Designing a minibinder against a Woesvirus tail assembly chaperone

The target was a tail assembly chaperone from Woesvirus, possibly just one domain of the full protein. The site was a surface of beta strands bordered by loops, and the binder was a helical miniprotein of 66 residues. All structures and effects on binding described here were computed, and none was measured.

Target sequence: MTDSNLRFSHRDCRHENTGAARAKCRESKLRKLELKGGLNPPPREMGVSELAGLLAQALEEKRDVERRLEEAEVTVELVQESLTERMLHMEPALTADGEPPVIAFRKTWRSTPDKAYHYAAIGIPETRQVQGTPNCGDTSCPGETEVHLRWHLSSGSSARYDPVEWSELIKFMGVGGLETLQVLRAG

Starting binder sequence: MDEEERKAVAGALILRAYIEARRGKTPEEGERRARERAEKVRERIRELLGRDVSVEEILEEVRGMR

Folding the sequences together gives this model.
């Protein structure tokens, strides 16, 4: 049971003296008290042999948690790499009659986690010169051009966004956007 | 598709008309290009929004973007 009426002195704290910093410090101190209260008997009542055994057990659990965390981090990395590679090859194309593709997706922001924002984007063709021109064997190496899509975002408001490349849009969508992604026919 | 998503998609179609307006070499040509595109997307925007939408309403949105 956590006593939410407990007051902690901040006299010896090294954080900023703001309401937010004091609240975070208080939360951390309460968490330490909860962990300490879970030890039975209390550490002050243990002998050296009991303390050493308890420490060994805690270190083993810490090692196991660290191993599981590392395994999860590797899994996340592998899945994200595969997902990004797959999505880079799935850029919607112009329709057969040359109409721009439209997509829709949702994104939740950390600052407002209870609200999903709805986005759409339209891929407008543009011509650009190829960057990093390959080395060619003649005395002139003309700049090549390619047609690519620049994506213009809409949130349903009058706000305007700078157009982005597909790779940047994939990063913007994130996991939530990719899970909700719809490719629409422009008609 | 829910109402907020439909609004975002309609906004993307209006953005297309805005882009066409910017391709005009004169304000008059830009208005003509925007009108032509607005006429082509008007019915789709009506379907998305579930209410009548006129070409003039779309053009007003385009003008507000500048």
């Amino acid at each position: 049971m956590t006593d939410s009426n407990l007051r902690f002195s901040h006299r010896d704290c090294r954080h900023e003296n703001t309401g937010a910093a004091r609240a975070k410090c208080r939360e951390s101190k309460l968490r330490k008290l909860e962990l300490k209260g879970g030890l039975n008997p209390p550490p002050r009542e243990m002998g050296v042999s009991e303390l050493a055994g308890l420490l060994a057990q805690a270190l083993e659990e810490k090692r196991d948690v660290e191993r599981r965390l590392e395994e999860a981090e590797v899994t996340v990395e592998l899945v994200q790499e595969s997902l990004t590679e797959r999505m880079l090859h799935m850029e919607p194309a112009l329709t057969a009659d040359g109409e721009p593709p439209v997509i829709a997706f949702r994104k939740t922001w950390r600052s407002t986690p209870d609200k999903a924002y709805h986005y759409a984007a339209i891929g407008i063709p543009e011509t650009r010169q190829v960057q990093g021109t390959p080395n060619c064997g003649d005395t002139s190496c003309p700049g090549e051009t390619e047609v690519h899509l620049r994506w213009h975002l809409s949130s349903g408001s009058s706000a305007r966004y700078d157009p982005v490349e597909w790779s940047e849009l994939i990063k913007f969508m994130g996991v939530g956007g990719l899970e909700t992604l719809q490719v629409l026919r422009a008609g | 598709m829910d109402e907020e998503e439909r609004k975002a998609v309609a906004g993307a179609l209006i953005l297309r008309a805005y882009i066409e307006a910017r391709r005009g070499k004169t304000p008059e040509e830009g208005e003509r290009r925007a009108r032509e595109r607005a006429e082509k997307v008007r019915e789709r925007i009506r379907e998305l929004l579930g209410r009548d939408v006129s070409v003039e309403e779309i053009l007003e949105e385009v003008r507000g973007m500048r």

In the starting model, the binder laid its first helix across the strands. Binder A8, V9 and A12 covered a largely nonpolar patch that included target A120, I122 and L184, while binder L15 and I19 met target H152. Around this patch, binder E5 hydrogen-bonded to target Q182, binder R16 and R37 formed salt bridges with target E99, and binder Y18 and M65 reached target R160. Each mutant carried one change to the binder and was compared with the working design, the best one found up to that point.

1. G11A was predicted to impair binding severely. The glycine, in the first helix, had only grazed target S154, and with alanine there the binder could not be placed reliably. A methyl group is a small addition, so the helix probably passed too close to the target here to leave room for one.

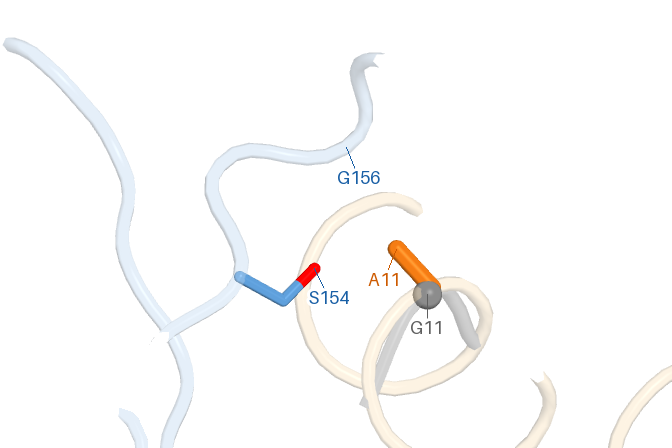
Binder G11A laid onto the earlier pose near target S154 and G156, with the old side chain gray, the new one orange and target residues blue, as in the other close-ups. Throughout, dashed lines are the polar contacts of just the one model drawn; the text follows the consensus of the predictions, so the two can differ.

2. L15H underperformed by a wide margin in silico. Leucine had rested against target H152 and S154, whereas the mutant gave no dependable model of the complex. A flat, polar imidazole was presumably a poor substitute for an aliphatic side chain in this partly covered spot.

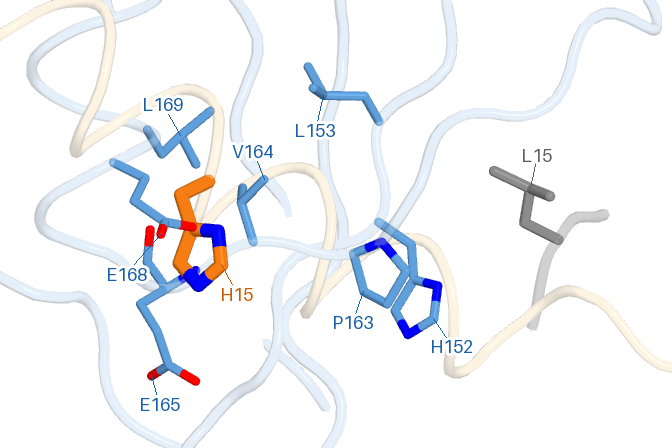
Binder L15H overlaid on the earlier pose, with target H152, L153 and nearby residues including V164 and L169.

3. A8L was predicted to weaken binding sharply. The alanine had nestled against target Y119, A120 and S155, with its backbone hydrogen-bonded to target S154. No convincing binding mode remained with leucine. Its branched hydrocarbon may have held the helix off the strands while offering nothing to the polar groups nearby.

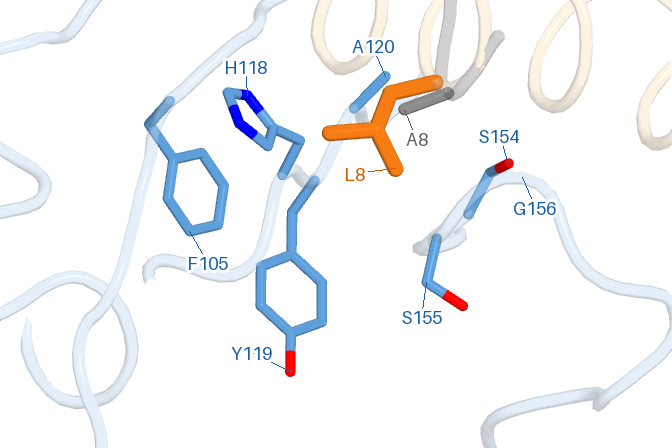
Binder A8L superimposed on the earlier pose, among target H118, Y119, A120, S154 and S155.

4. A8H also fell far below the working design in silico. The snug packing and backbone hydrogen bond of alanine gave way to an uncertain placement of the whole binder. Histidine can form hydrogen bonds, but its rigid ring was probably too bulky for the space beside target Y119 and S155.

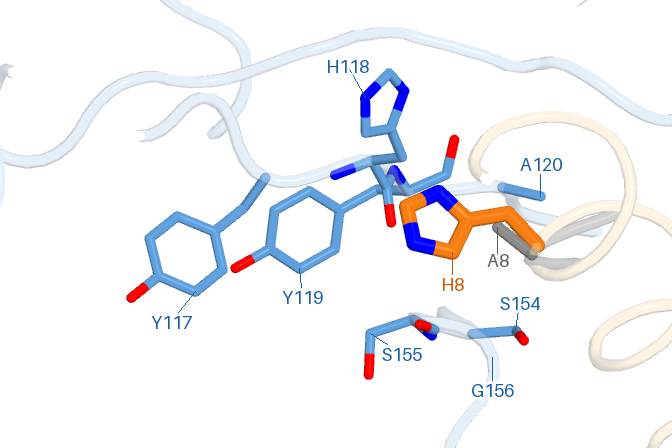
Binder A8H laid onto the earlier pose, next to target Y117 to A120 and S154 to G156.

5. A12G brought a large predicted loss of binding. One helical turn beyond binder A8, this alanine had packed against target I122, and the glycine mutant had no well-defined docking position. Removing the methyl group likely cost both a hydrophobic contact and some helix stability in the middle of the interface.

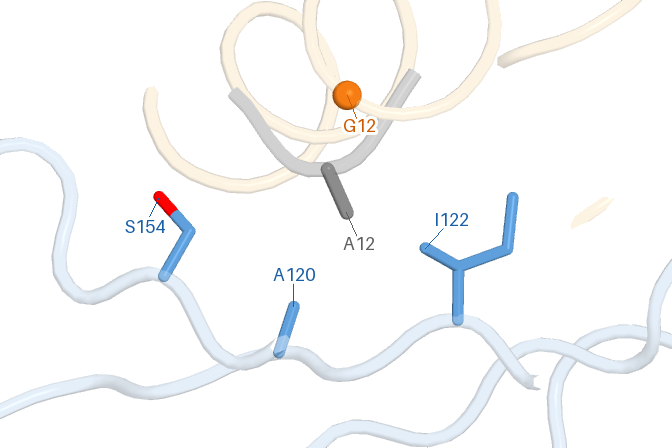
Binder A12G with target A120, I122 and S154.

6. L13A was predicted to impair binding heavily. The leucine had made only glancing contact with target V102, yet without it the complex could not be modelled with confidence. So faint a contact does not explain the result. Leucine may have helped to support the binder's own fold or to shield the edge of the interface.

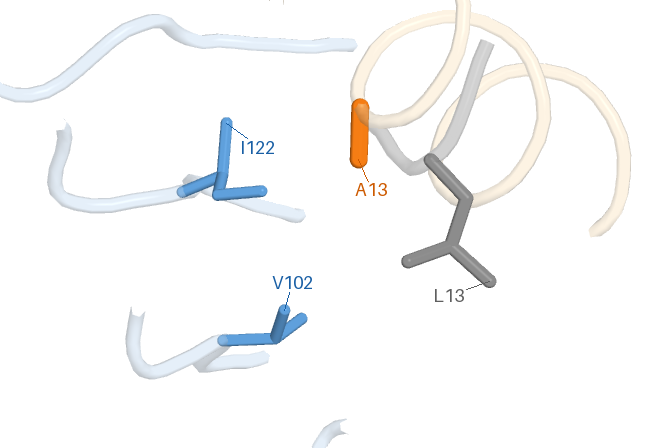
Binder L13A overlaid on the earlier pose, beside target V102 and I122.

7. E5K underperformed badly in silico. Near the start of the first helix, the glutamate had lain against target A104 and hydrogen-bonded to target Q182. Lysine left the binder without a credible position. The charge reversal was a plausible cause, since target R106 lay nearby and a positive charge also suits the amino end of a helix poorly.

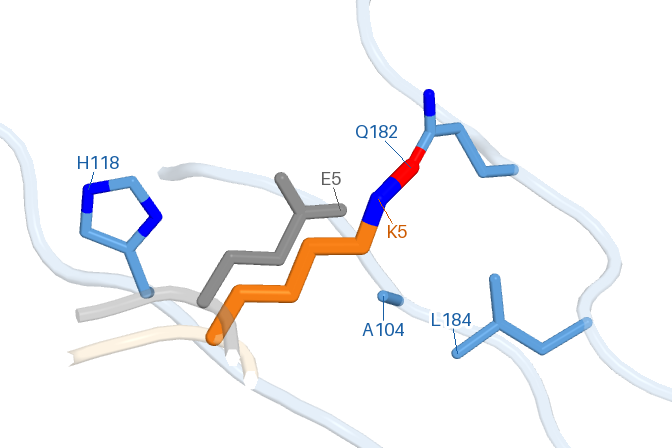
Binder E5K with target A104, H118, Q182 and L184.

8. L15I was predicted to improve binding greatly and became the working design. Leucine had packed against target H152 and S154, and isoleucine kept the H152 contact, so the gain did not reflect broader packing there. Isoleucine is similarly hydrophobic but branches closer to the backbone, which may have seated the helix better. Taken with L15H, this suggested a preference for an aliphatic side chain of a particular shape.

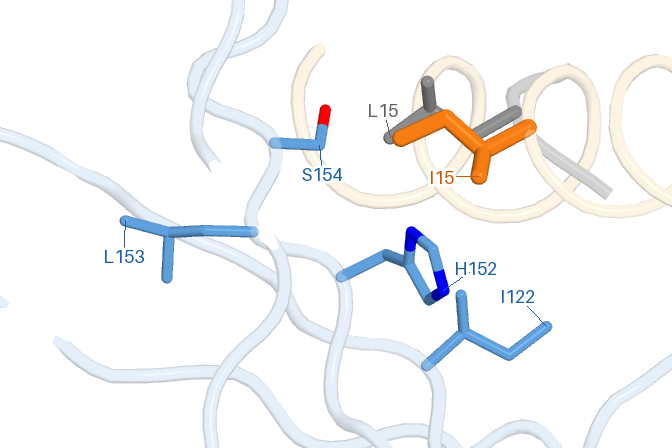
Binder L15I beside target I122, H152, L153 and S154.

9. A12H, made on the new working design, greatly underperformed it in silico. Where alanine had fitted against target I122, histidine yielded no reliable complex. The ring was probably too large and polar for the gap between helix and strands. With glycine also disfavored, the position appeared to need a side chain, but only a small one.

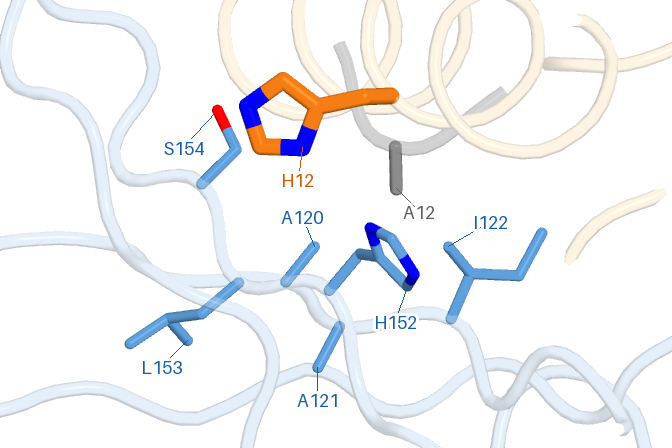
Binder A12H among target A120 to I122 and H152 to S154.

10. R23V caused a steep drop in predicted binding. In the working design, this arginine at the far end of the first helix donated a hydrogen bond to the backbone of target P125. With valine, the binder's placement became uncertain. Valine has neither the reach nor a side-chain donor for that bond, so the change likely released an anchor at this end of the site.

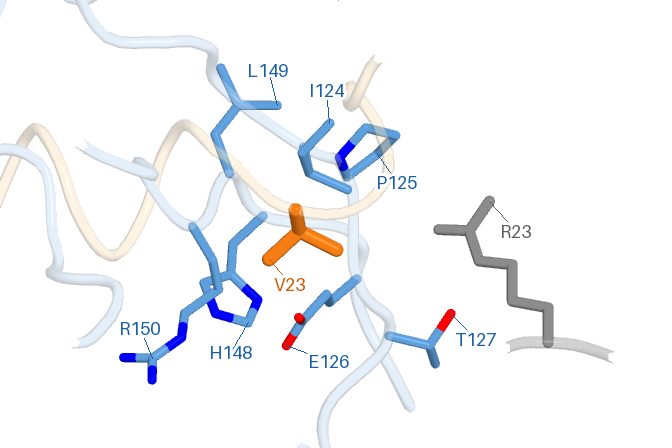
Binder R23V superimposed on the earlier pose, near target I124 to T127 and H148 to R150.

11. I19S was predicted to impair binding markedly. Isoleucine had spanned target I124 and H152, and the serine mutant did not settle into a trustworthy binding mode. A short, polar side chain would leave both surfaces poorly covered, suggesting that hydrophobic bulk mattered here.

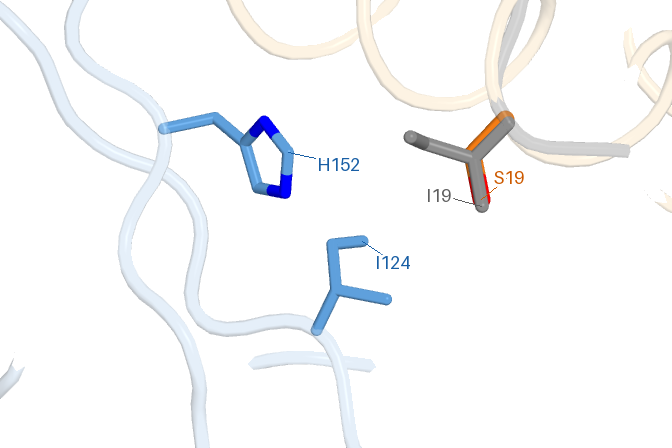
Binder I19S laid onto the earlier pose, with target I124 and H152.

12. A21L outperformed the working design in silico and was carried forward alongside L15I. Neither alanine nor leucine at this first-helix position made a consistent contact with the target, and binder I19 actually lost its packing against target H152. The interface therefore did not account for the gain. Leucine may have acted indirectly by firming up the binder's own helical packing.

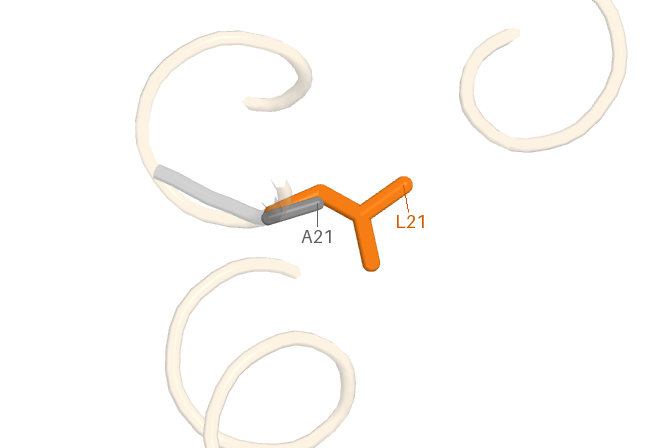
Binder A21L, with no target residue near enough to be drawn.

13. M65V was predicted to impair binding, and methionine was retained. At the end of the third helix, methionine had packed against target R160 and made a backbone hydrogen bond to it, whereas valine had no lasting contact with the target. Short and branched close to the backbone, valine may have been less able to reach the arginine or to keep the end of the helix in shape.

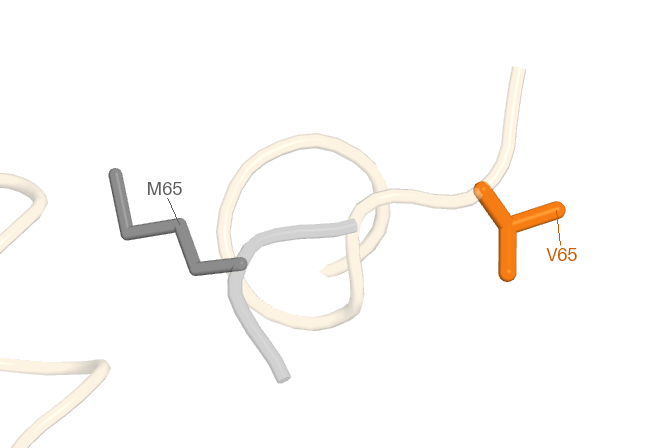
Binder M65V, with the old binder laid onto the new pose and no target residue close enough to show.

14. K7Q left predicted binding essentially unchanged and was not adopted. The lysine, early in the first helix, had brushed target S154 and G156, and glutamine brushed only G156. The position seemed peripheral, with little depending on its positive charge.

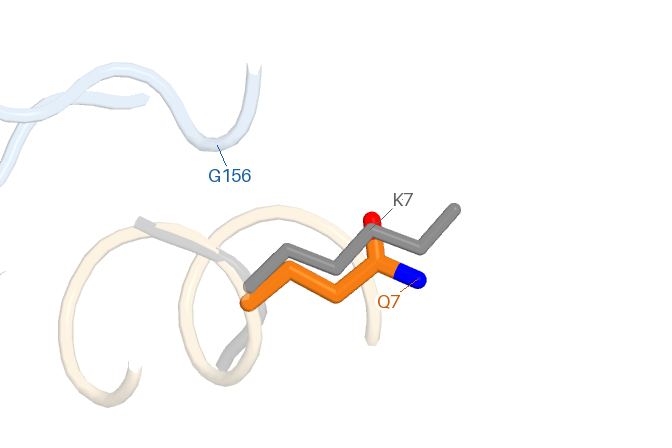
Binder K7Q near target G156.

15. R16H was predicted to improve binding and joined L15I/A21L in the working design. Arginine had formed a salt bridge with target E99 and packed against target P100 and I122. Histidine gave up the salt bridge, kept the packing and extended it to target I124. Nearby, binder I15 traded contact with target I122 for S154, and binder I19 regained target H152, while farther away binder E5 lost contact with target H118. A compact ring on this nonpolar surface, together with the adjusted packing, was apparently worth more than an ion pair at the edge of the site.

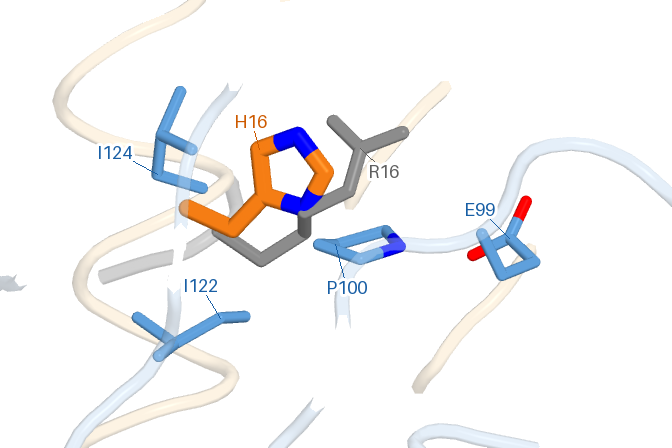
Binder R16H with target E99, P100, I122 and I124.

16. M65Q performed about as well as the working design in silico and was not kept. By this stage methionine only skimmed target R160. Glutamine restored the backbone hydrogen bond to it, while binder L13 lost its packing against target A186. Compared with M65V, this hinted that a long, flexible side chain mattered more than hydrophobicity, although the two were tested in different backgrounds.

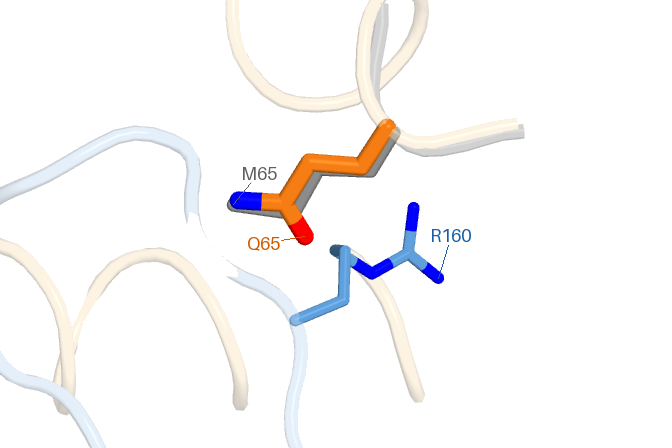
Binder M65Q beside target R160.

17. A8N made no appreciable difference to predicted binding, so alanine stayed. Asparagine preserved the backbone hydrogen bond to target S154, packed against S154 and S155, and added hydrogen bonds to the backbone of target H118 and G156. It gave up alanine's packing against target Y119 and A120. Elsewhere, binder E5 shifted from target A104 to H118, binder V9 lost target A120, and binder L13 lost target A186. The new polar bonds seemed to offset the lost packing. Asparagine may have fitted where leucine and histidine had not because it is compact and could pair with the surrounding backbone, though the working design had also changed since those mutants.

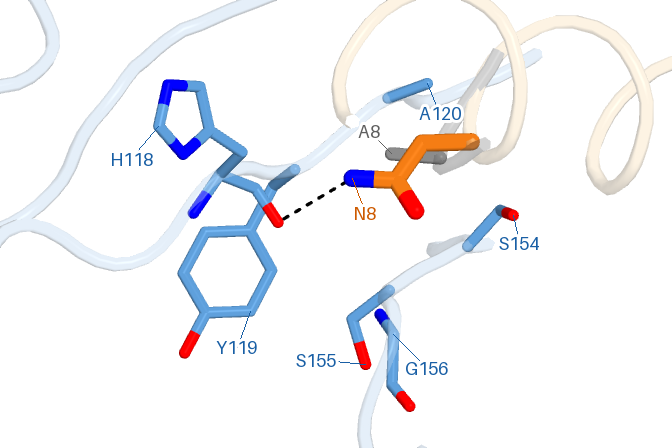
Binder A8N among target H118 to A120 and S154 to G156.

18. E5D was level with the working design in silico, and glutamate was retained. Glutamate had packed against target A104 and hydrogen-bonded to target Q182. The shorter aspartate instead lay against target H118 and formed a salt bridge with target R106, which binder D2 now engaged too. Set against E5K, this even exchange suggested that negative charge mattered more than the exact partner.

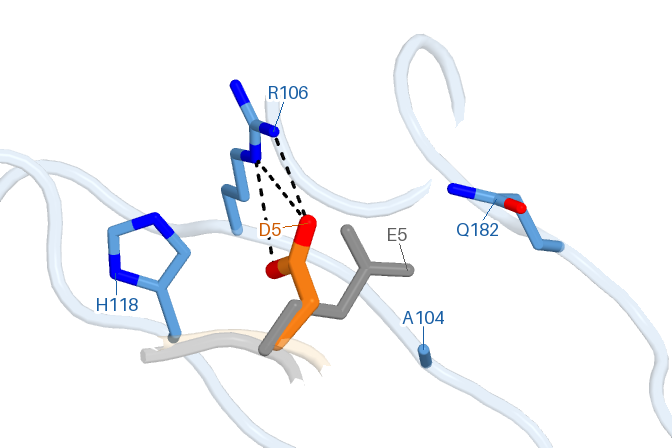
Binder E5D with target A104, R106, H118 and Q182.

The best design overall was L15I/R16H/A21L. It far outperformed the starting binder in silico, and its interface was modelled with confidence.

Final binder sequence: MDEEERKAVAGALIIHAYIELRRGKTPEEGERRARERAEKVRERIRELLGRDVSVEEILEEVRGMR

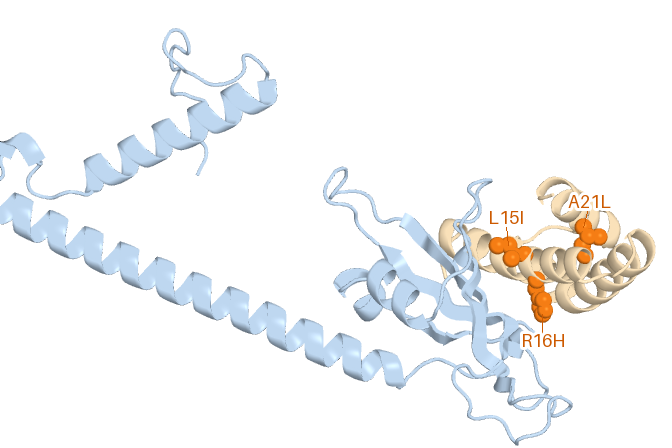
The final complex, with the target pale blue, the binder pale orange and the side chains that differ from the start shown as orange spheres.

Overall, the predictions favored a helix lying close against the target's strands, with small residues at the tightest points. These were glycine at binder position 11, alanine at 12 against target I122, and alanine at 8 against target Y119 and A120, where asparagine was also tolerated. Farther along, they favored isoleucine at binder positions 15 and 19 to cover target H152, S154 and I124, and histidine at 16 over target P100, I122 and I124. Leucine was preferred to alanine at binder positions 13, which finally packed against target A186, and 21, which made no steady target contact.

Toward the edges, the predictions favored an acidic residue at binder position 5, arginine at 23 to reach the backbone of target P125, and methionine or glutamine at 65 near target R160. Binder position 7 accepted either lysine or glutamine. Binder V9 on target A120 and L184, and the salt bridge from binder R37 to target E99, were present in both the starting and final models but were never varied. The changes to avoid, on these predictions, were bulky side chains at binder positions 8 and 12, even a methyl group at 11, glycine at 12, alanine at 13, polar replacements at 15 and 19, a positive charge at 5, and valine at 23 or 65.